Side-chain replacements in an antibody Fv against a multi-ubiquitin domain-containing protein

The target is a multi-ubiquitin domain-containing protein from an uncultured archaeon.

Target sequence: MENQNKDKDIKYTVNDKEQETDQKVMTPRAILEKAGIDPTLNYLVQIEGKKQISYKDSPDQNIEMHNNMKFISISTGPTPVS

Starting Fv, numbered sequentially along each chain: VH: QVQLQESGPGLVKPSETLSLTCTVSGGSIITKDYNWGWIRQPPGKGLEWIGSIDHDRSTNYNPSLKSRVTISVDTSKNQFSLKMNSMTAADTAVYYCARLDLLTFIGPGIHISFDIEYWGQGTLVTVSS VL: QSALTQPPSVSGAPGQRVAISCTGSSANIGAGNQVHWYQQLPRTAPKLLIYGLGLRASGVPDRFSGSQSGTSASLVITGLQPEDEADYFCQSLDSSTGAVVFGTGTKVTVL

Co-folded model of the target and the binder:
Amino acid sequence: MENQNKDKDIKYTVNDKEQETDQKVMTPRAILEKAGIDPTLNYLVQIEGKKQISYKDSPDQNIEMHNNMKFISISTGPTPVS
Amino acid sequence: QVQLQESGPGLVKPSETLSLTCTVSGGSIITKDYNWGWIRQPPGKGLEWIGSIDHDRSTNYNPSLKSRVTISVDTSKNQFSLKMNSMTAADTAVYYCARLDLLTFIGPGIHISFDIEYWGQGTLVTVSS
Amino acid sequence: QSALTQPPSVSGAPGQRVAISCTGSSANIGAGNQVHWYQQLPRTAPKLLIYGLGLRASGVPDRFSGSQSGTSASLVITGLQPEDEADYFCQSLDSSTGAVVFGTGTKVTVL
């Protein structure tokens, strides 16, 4: 029988920092958590060239993962007082 | 990479028409996601958007200038141009051509904006007798 | 009339934090339109600094940050350095006309 050797990590970024996953589907919540970002205080935005896709209202939506995806996190907390 | 260069006269008499051309290199002006625009800055003052044109030749102009502004494209030369009628001393400024990058935000609704990563070096136009 | 109002000047000593406000209206920033920021050194064209939801343009250090809420936006410079002495402009879009609108400009002085 043939071996299972097709696994390949998917490389993407969150806030310009390199990330890897072996999951073909992730939620915005999971993407934030894996990047060490609190999903109760932040929401995920996906950057596709000049399009920005907000997952603020859909933190558990399935995202099909592929190489070179780019994400940023946006704080939902109050504006800091200096 | 993309470069923009203004050309045209540096001196215009009052009541005459300003005509400037922007030559684009390193990219095509018919690329769908870009608008091409003119911005001016009187010496020591702020920036004022004059207008822009897209790849389909649809124009949008600053409402305060609209009656005397025309922007056009020459795709064979990869250039776009500004004409501004009835020049006065108040129109003395540095004139910049620029590439306006369409930015789309998709959330509860769809919002667009333009950011301007590429500017020409600017050309001073003086309106004087 | 200008749609976006900025203070004419702000100042700070090296290492300090300065903030530049950008105040718009319900027709522009208040309509949800994003605010972009430009740095202009003397006798040069403006340079894109911050765009979209606070993204930094290429080569812009992380001591520059942008935010917006309601009808206003803010550019913050932490760890102020002498080379940050420049004019700064915000920019948004007017939803009713489709016009690009700039702020009135702020001169940052490093003491």

All structures and effects on binding are computed predictions, not measurements.

Following heavy-chain Ile106Ser in CDR-H3, the target is predicted to be bound less well than by the starting design. Ile106 lies against target Lys51 and Ile53, and its backbone hydrogen-bonds to those of target Gln52 and Ser54. With serine, the antibody cannot be placed reliably, which suggests that pairing with this target strand needs support from a nonpolar side chain.

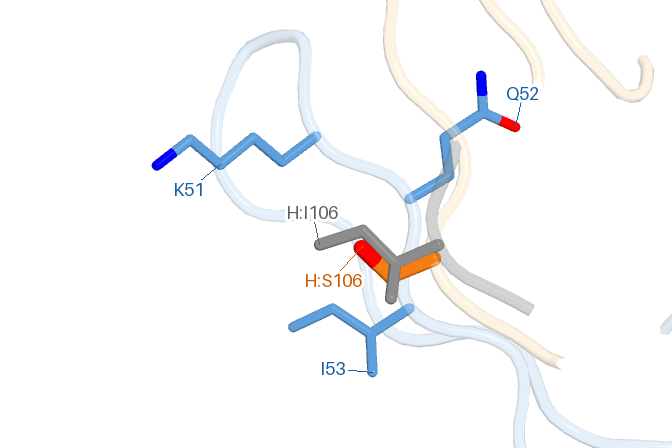
Heavy-chain Ile106Ser beside target Lys51, Gln52 and Ile53, with the old side chain gray, the new one orange and target residues blue. The close-ups each come from a single predicted structure, whose polar contacts are dashed; only those that persist from model to model count as bonds in the text.

Against the starting design, still the current lead, heavy-chain Ile106Val is predicted to give a poorer binder. Valine keeps the branched, nonpolar character of isoleucine, yet the binding mode is again uncertain. The extra carbon of isoleucine may be needed to reach across target Lys51 and Ile53.

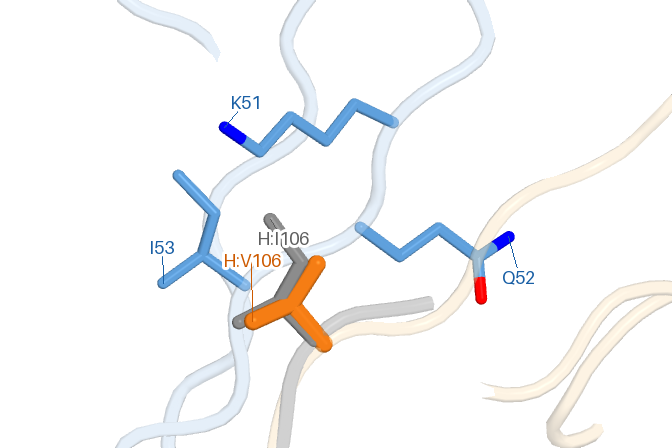
Heavy-chain Ile106Val beside target Lys51, Gln52 and Ile53.

Incorporating light-chain Gly52Ala in CDR-L2 is expected to reduce affinity. The glycine only grazes target Gln52, and the alanine design yields no dependable complex. There may be little room for a side chain here, or the loop may need the backbone freedom of glycine.

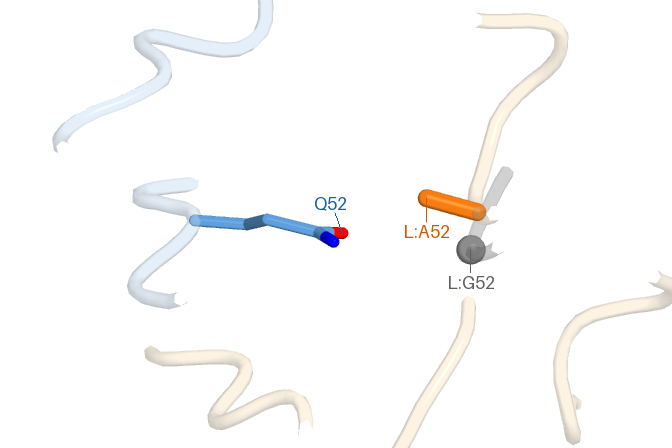
Light-chain Gly52Ala beside target Gln52.

The heavy-chain Leu103Val design is a better predicted binder than the current lead and takes its place. In CDR-H3, leucine touches both target Lys50 and Gln52, whereas valine touches only Lys50. The shorter side chain may relieve crowding around Gln52, which hydrogen-bonds to both antibody chains.

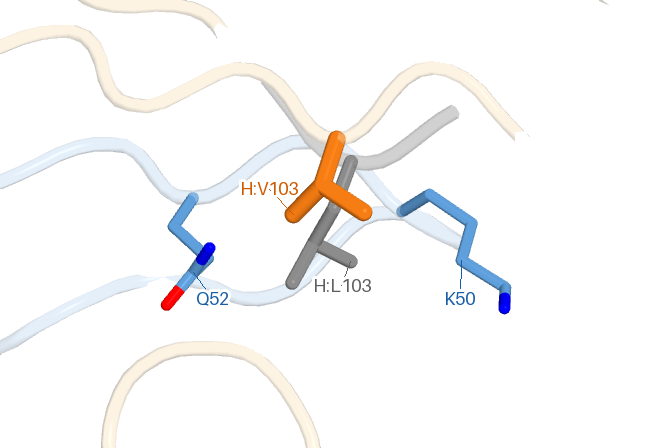
Heavy-chain Leu103Val beside target Lys50 and Gln52.

After light-chain Gly52Gln, the target is predicted to be bound far less well than by the current lead. The glancing contact with target Gln52 gives way to an unresolved binding mode. Glutamine offers hydrogen-bonding groups that alanine lacks, but both lose to glycine, consistent with a tight space or a restricted loop shape.

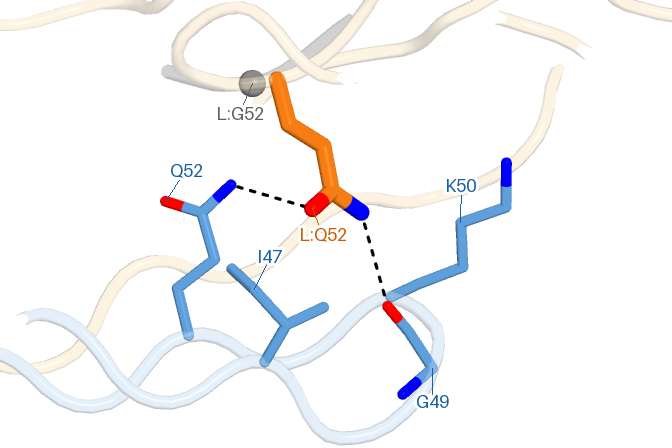
Light-chain Gly52Gln beside target Ile47, Gly49, Lys50 and Gln52.

Relative to the current lead, heavy-chain Thr104Trp in CDR-H3 is predicted to weaken the binder. Thr104 pairs its backbone with target Lys50 and Gln52 and rests against Lys51. No trustworthy arrangement emerges with tryptophan, whose bulky ring may interfere with this close backbone approach.

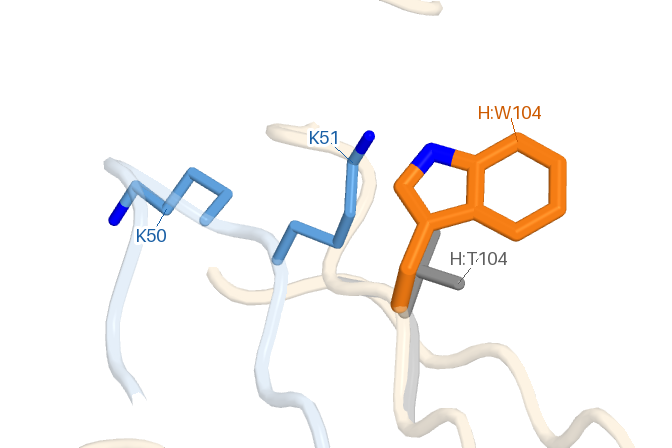
Heavy-chain Thr104Trp beside target Lys50 and Lys51.

Incorporating heavy-chain Thr104Glu and Pro108Ile together is expected to boost affinity, and both are carried forward. Glu104 retains the backbone pairing and the contact with target Lys51, whose positive charge could suit a carboxylate. Further along CDR-H3, Ile108 settles against target loop residue Asp57, which proline scarcely reaches. This design alone cannot divide the credit between the replacements.

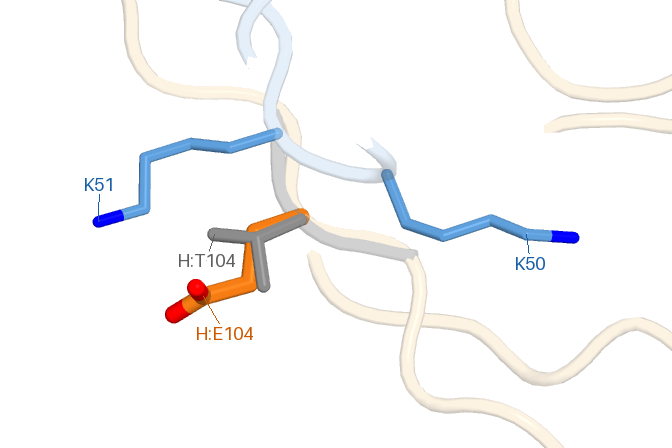
Heavy-chain Thr104Glu beside target Lys50 and Lys51.

The heavy-chain Phe105Tyr design is modelled as a better binder than the current lead and succeeds it. Both CDR-H3 rings lie against target Ser54, but tyrosine also forms a hydrogen bond to it. The added hydroxyl probably secures the loop on the target strand without sacrificing packing.

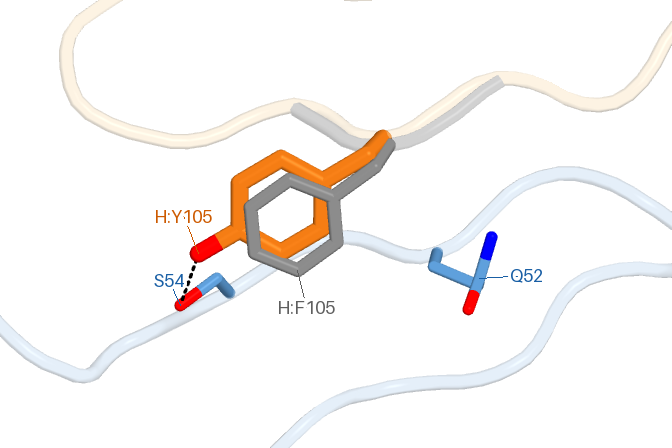
Heavy-chain Phe105Tyr beside target Gln52 and Ser54.

Following heavy-chain Glu104Thr with light-chain Leu55Tyr, predicted binding is far weaker than for the current lead, and neither is kept. In the lead, Glu104 pairs with the target backbone, while Leu55 of CDR-L2 nestles against target Ile47, Gln52 and Ile72. The new design has no convincing placement. A larger, more polar ring may fit poorly against the two isoleucines, although the replacements are not separated here.

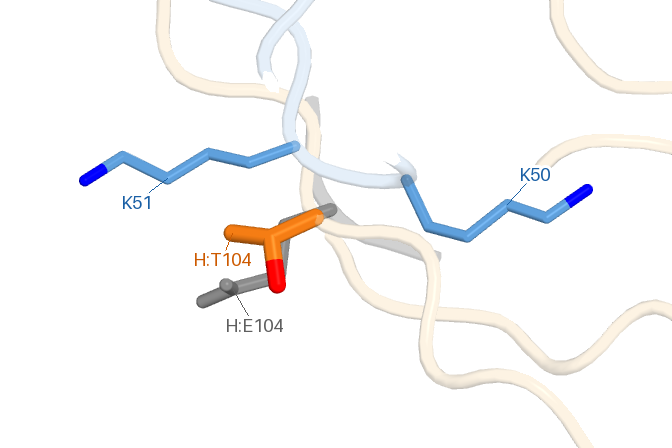
Heavy-chain Glu104Thr beside target Lys50 and Lys51.

Against the current lead, heavy-chain Val103Ile is predicted to leave a poorer binder. Isoleucine keeps the contact with target Lys50 and, like the original leucine, reaches Gln52. Meanwhile, heavy-chain Glu104 loses a backbone hydrogen bond to Gln52, and heavy-chain Asp115 and light-chain Tyr51 stop packing against Lys50. Extra bulk here appears to cost neighboring interactions more than it adds.

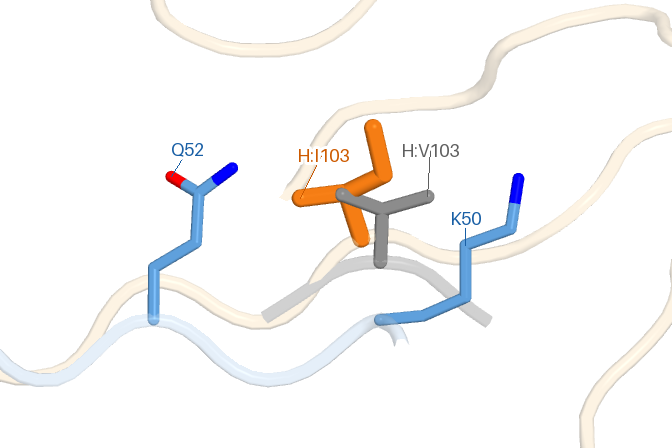
Heavy-chain Val103Ile beside target Lys50 and Gln52.

Introducing heavy-chain Asp115His in CDR-H3 is expected to reduce affinity sharply. Aspartate forms a salt bridge with target Lys50, whereas the largely neutral histidine makes no lasting target contact. Heavy-chain Asp101 also loses its salt bridge and packing with Lys50, and heavy-chain Val103 shifts from Lys50 to target Gln52. A new contact between heavy-chain Asp33 and Lys50 apparently cannot make up for the lost charge pairing.

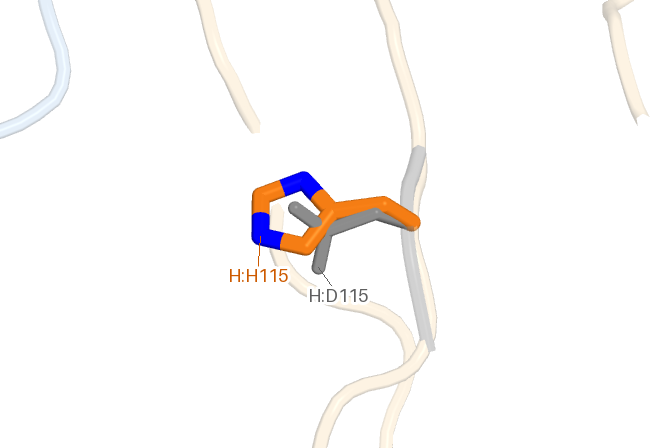
Heavy-chain Asp115His, with the old binder laid onto the new pose.

The heavy-chain Leu102Lys design is a better predicted binder and becomes the current lead. Either residue at this CDR-H3 position only brushes target Lys50, and heavy-chain Val103 now loses its packing against that lysine. The contacts do not explain the gain.

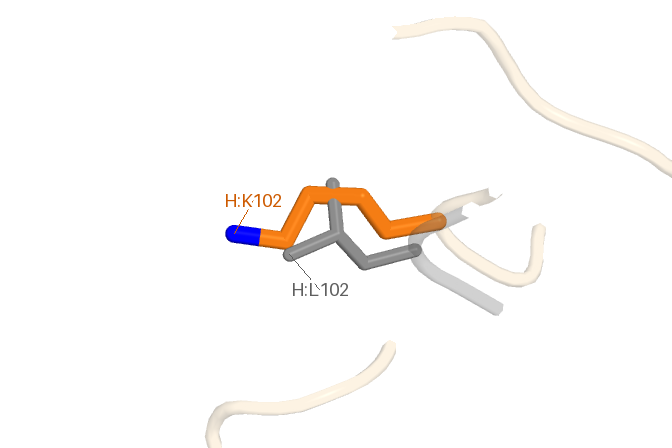
Close-up of heavy-chain Leu102Lys.

After heavy-chain Lys102Glu and Glu104Ile, the target is predicted to be bound about as well as by the current lead, which stays in place. Glu102 remains at the fringe of target Lys50, and Ile104 preserves the backbone hydrogen bonds and the contact with target Lys51. Neither position seems to need a particular charge, unless the two effects cancel.

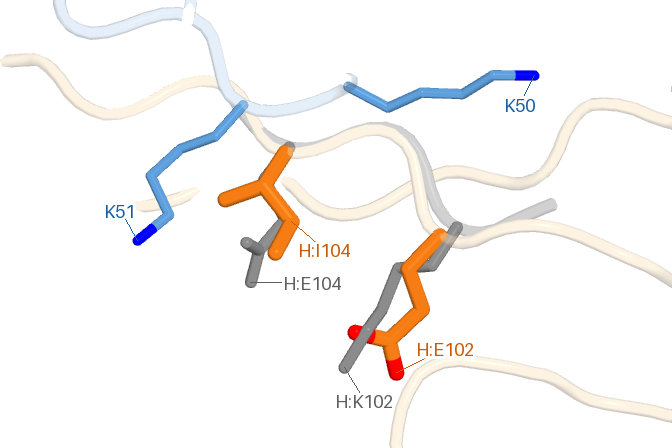
Heavy-chain Glu104Ile and Lys102Glu with target Lys50 and Lys51.

Compared with the current lead, heavy-chain Tyr105Phe is predicted to give a far poorer binder. The ring still rests on target Ser54, but the hydrogen bond disappears, and light-chain Leu53 loses its packing against target Gln52. This reversal supports the inference that the tyrosine hydroxyl helps anchor the interface.

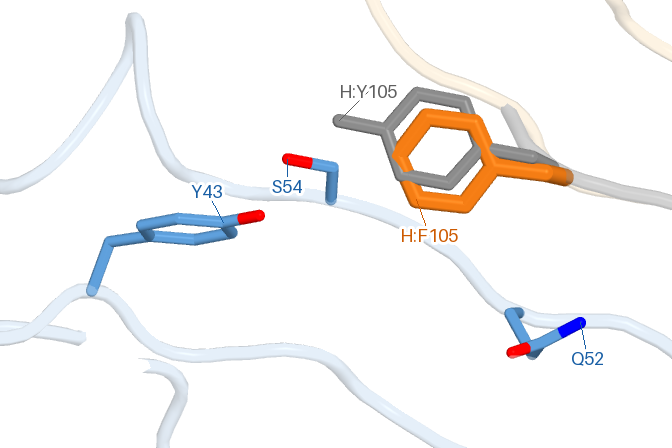
Heavy-chain Tyr105Phe beside target Tyr43, Gln52 and Ser54.

Incorporating heavy-chain Glu104Thr alone is expected to leave affinity about unchanged, and the current lead keeps glutamate. Threonine maintains the backbone pairing with target Lys50 and Gln52, though it gives up the Lys51 contact and an additional hydrogen bond to Gln52. This tolerance points to light-chain Leu55Tyr for the earlier paired loss and to heavy-chain Pro108Ile for the paired gain, but neither is tested alone.

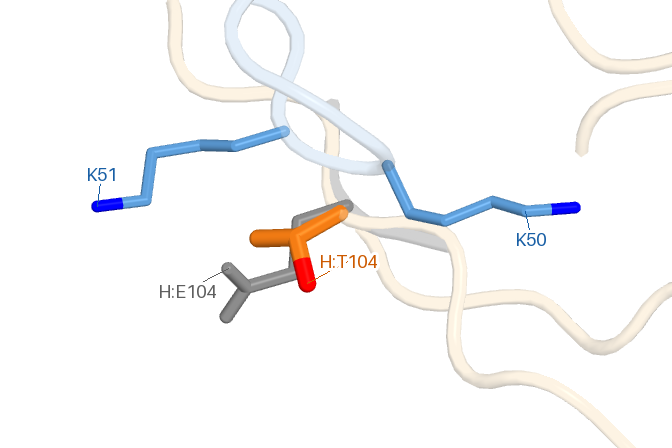
Heavy-chain Glu104Thr beside target Lys50 and Lys51.

The best design carries heavy-chain Leu102Lys, Leu103Val, Thr104Glu, Phe105Tyr and Pro108Ile, with an unchanged light chain. Its interface is modelled with confidence, and it is predicted to bind far better than the starting design.

Final sequence: VH: QVQLQESGPGLVKPSETLSLTCTVSGGSIITKDYNWGWIRQPPGKGLEWIGSIDHDRSTNYNPSLKSRVTISVDTSKNQFSLKMNSMTAADTAVYYCARLDKVEYIGIGIHISFDIEYWGQGTLVTVSS VL: QSALTQPPSVSGAPGQRVAISCTGSSANIGAGNQVHWYQQLPRTAPKLLIYGLGLRASGVPDRFSGSQSGTSASLVITGLQPEDEADYFCQSLDSSTGAVVFGTGTKVTVL

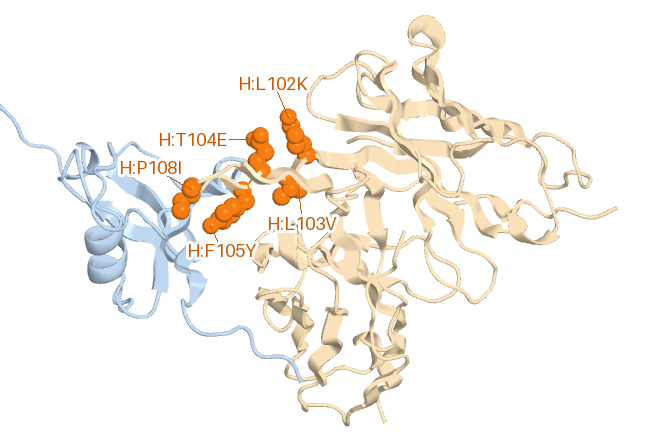
The whole final complex, with the target pale blue, the binder pale orange and side chains that differ from the start as orange spheres.

Overall, the predictions favor a binder that pairs its CDR-H3 backbone with target Lys50, Gln52 and Ser54 and surrounds Lys50 with carboxylates, here heavy-chain Asp101, Asp115 and Glu117. On the heavy chain, they favor tyrosine at 105 to hydrogen-bond to target Ser54, isoleucine at 106 to cover target Lys51 and Ile53, a compact valine at 103, and probably isoleucine at 108 against target Asp57. Position 104 appears to work mainly through its backbone and accepts glutamate, threonine or isoleucine, while lysine outperforms leucine at 102 for no evident reason. On the light chain, the favored design keeps Gly52, a hydrogen bond from Gln34 to target Gln52, and nonpolar Leu53 and Leu55 over target Val45, Ile47, Ile72 and Ile74.

The predictions argue against shortening heavy-chain Ile106, enlarging Val103, placing tryptophan at 104, or removing the Tyr105 hydroxyl or the Asp115 charge. On the light chain, they disfavor adding a side chain at 52 and, less certainly, tyrosine at 55.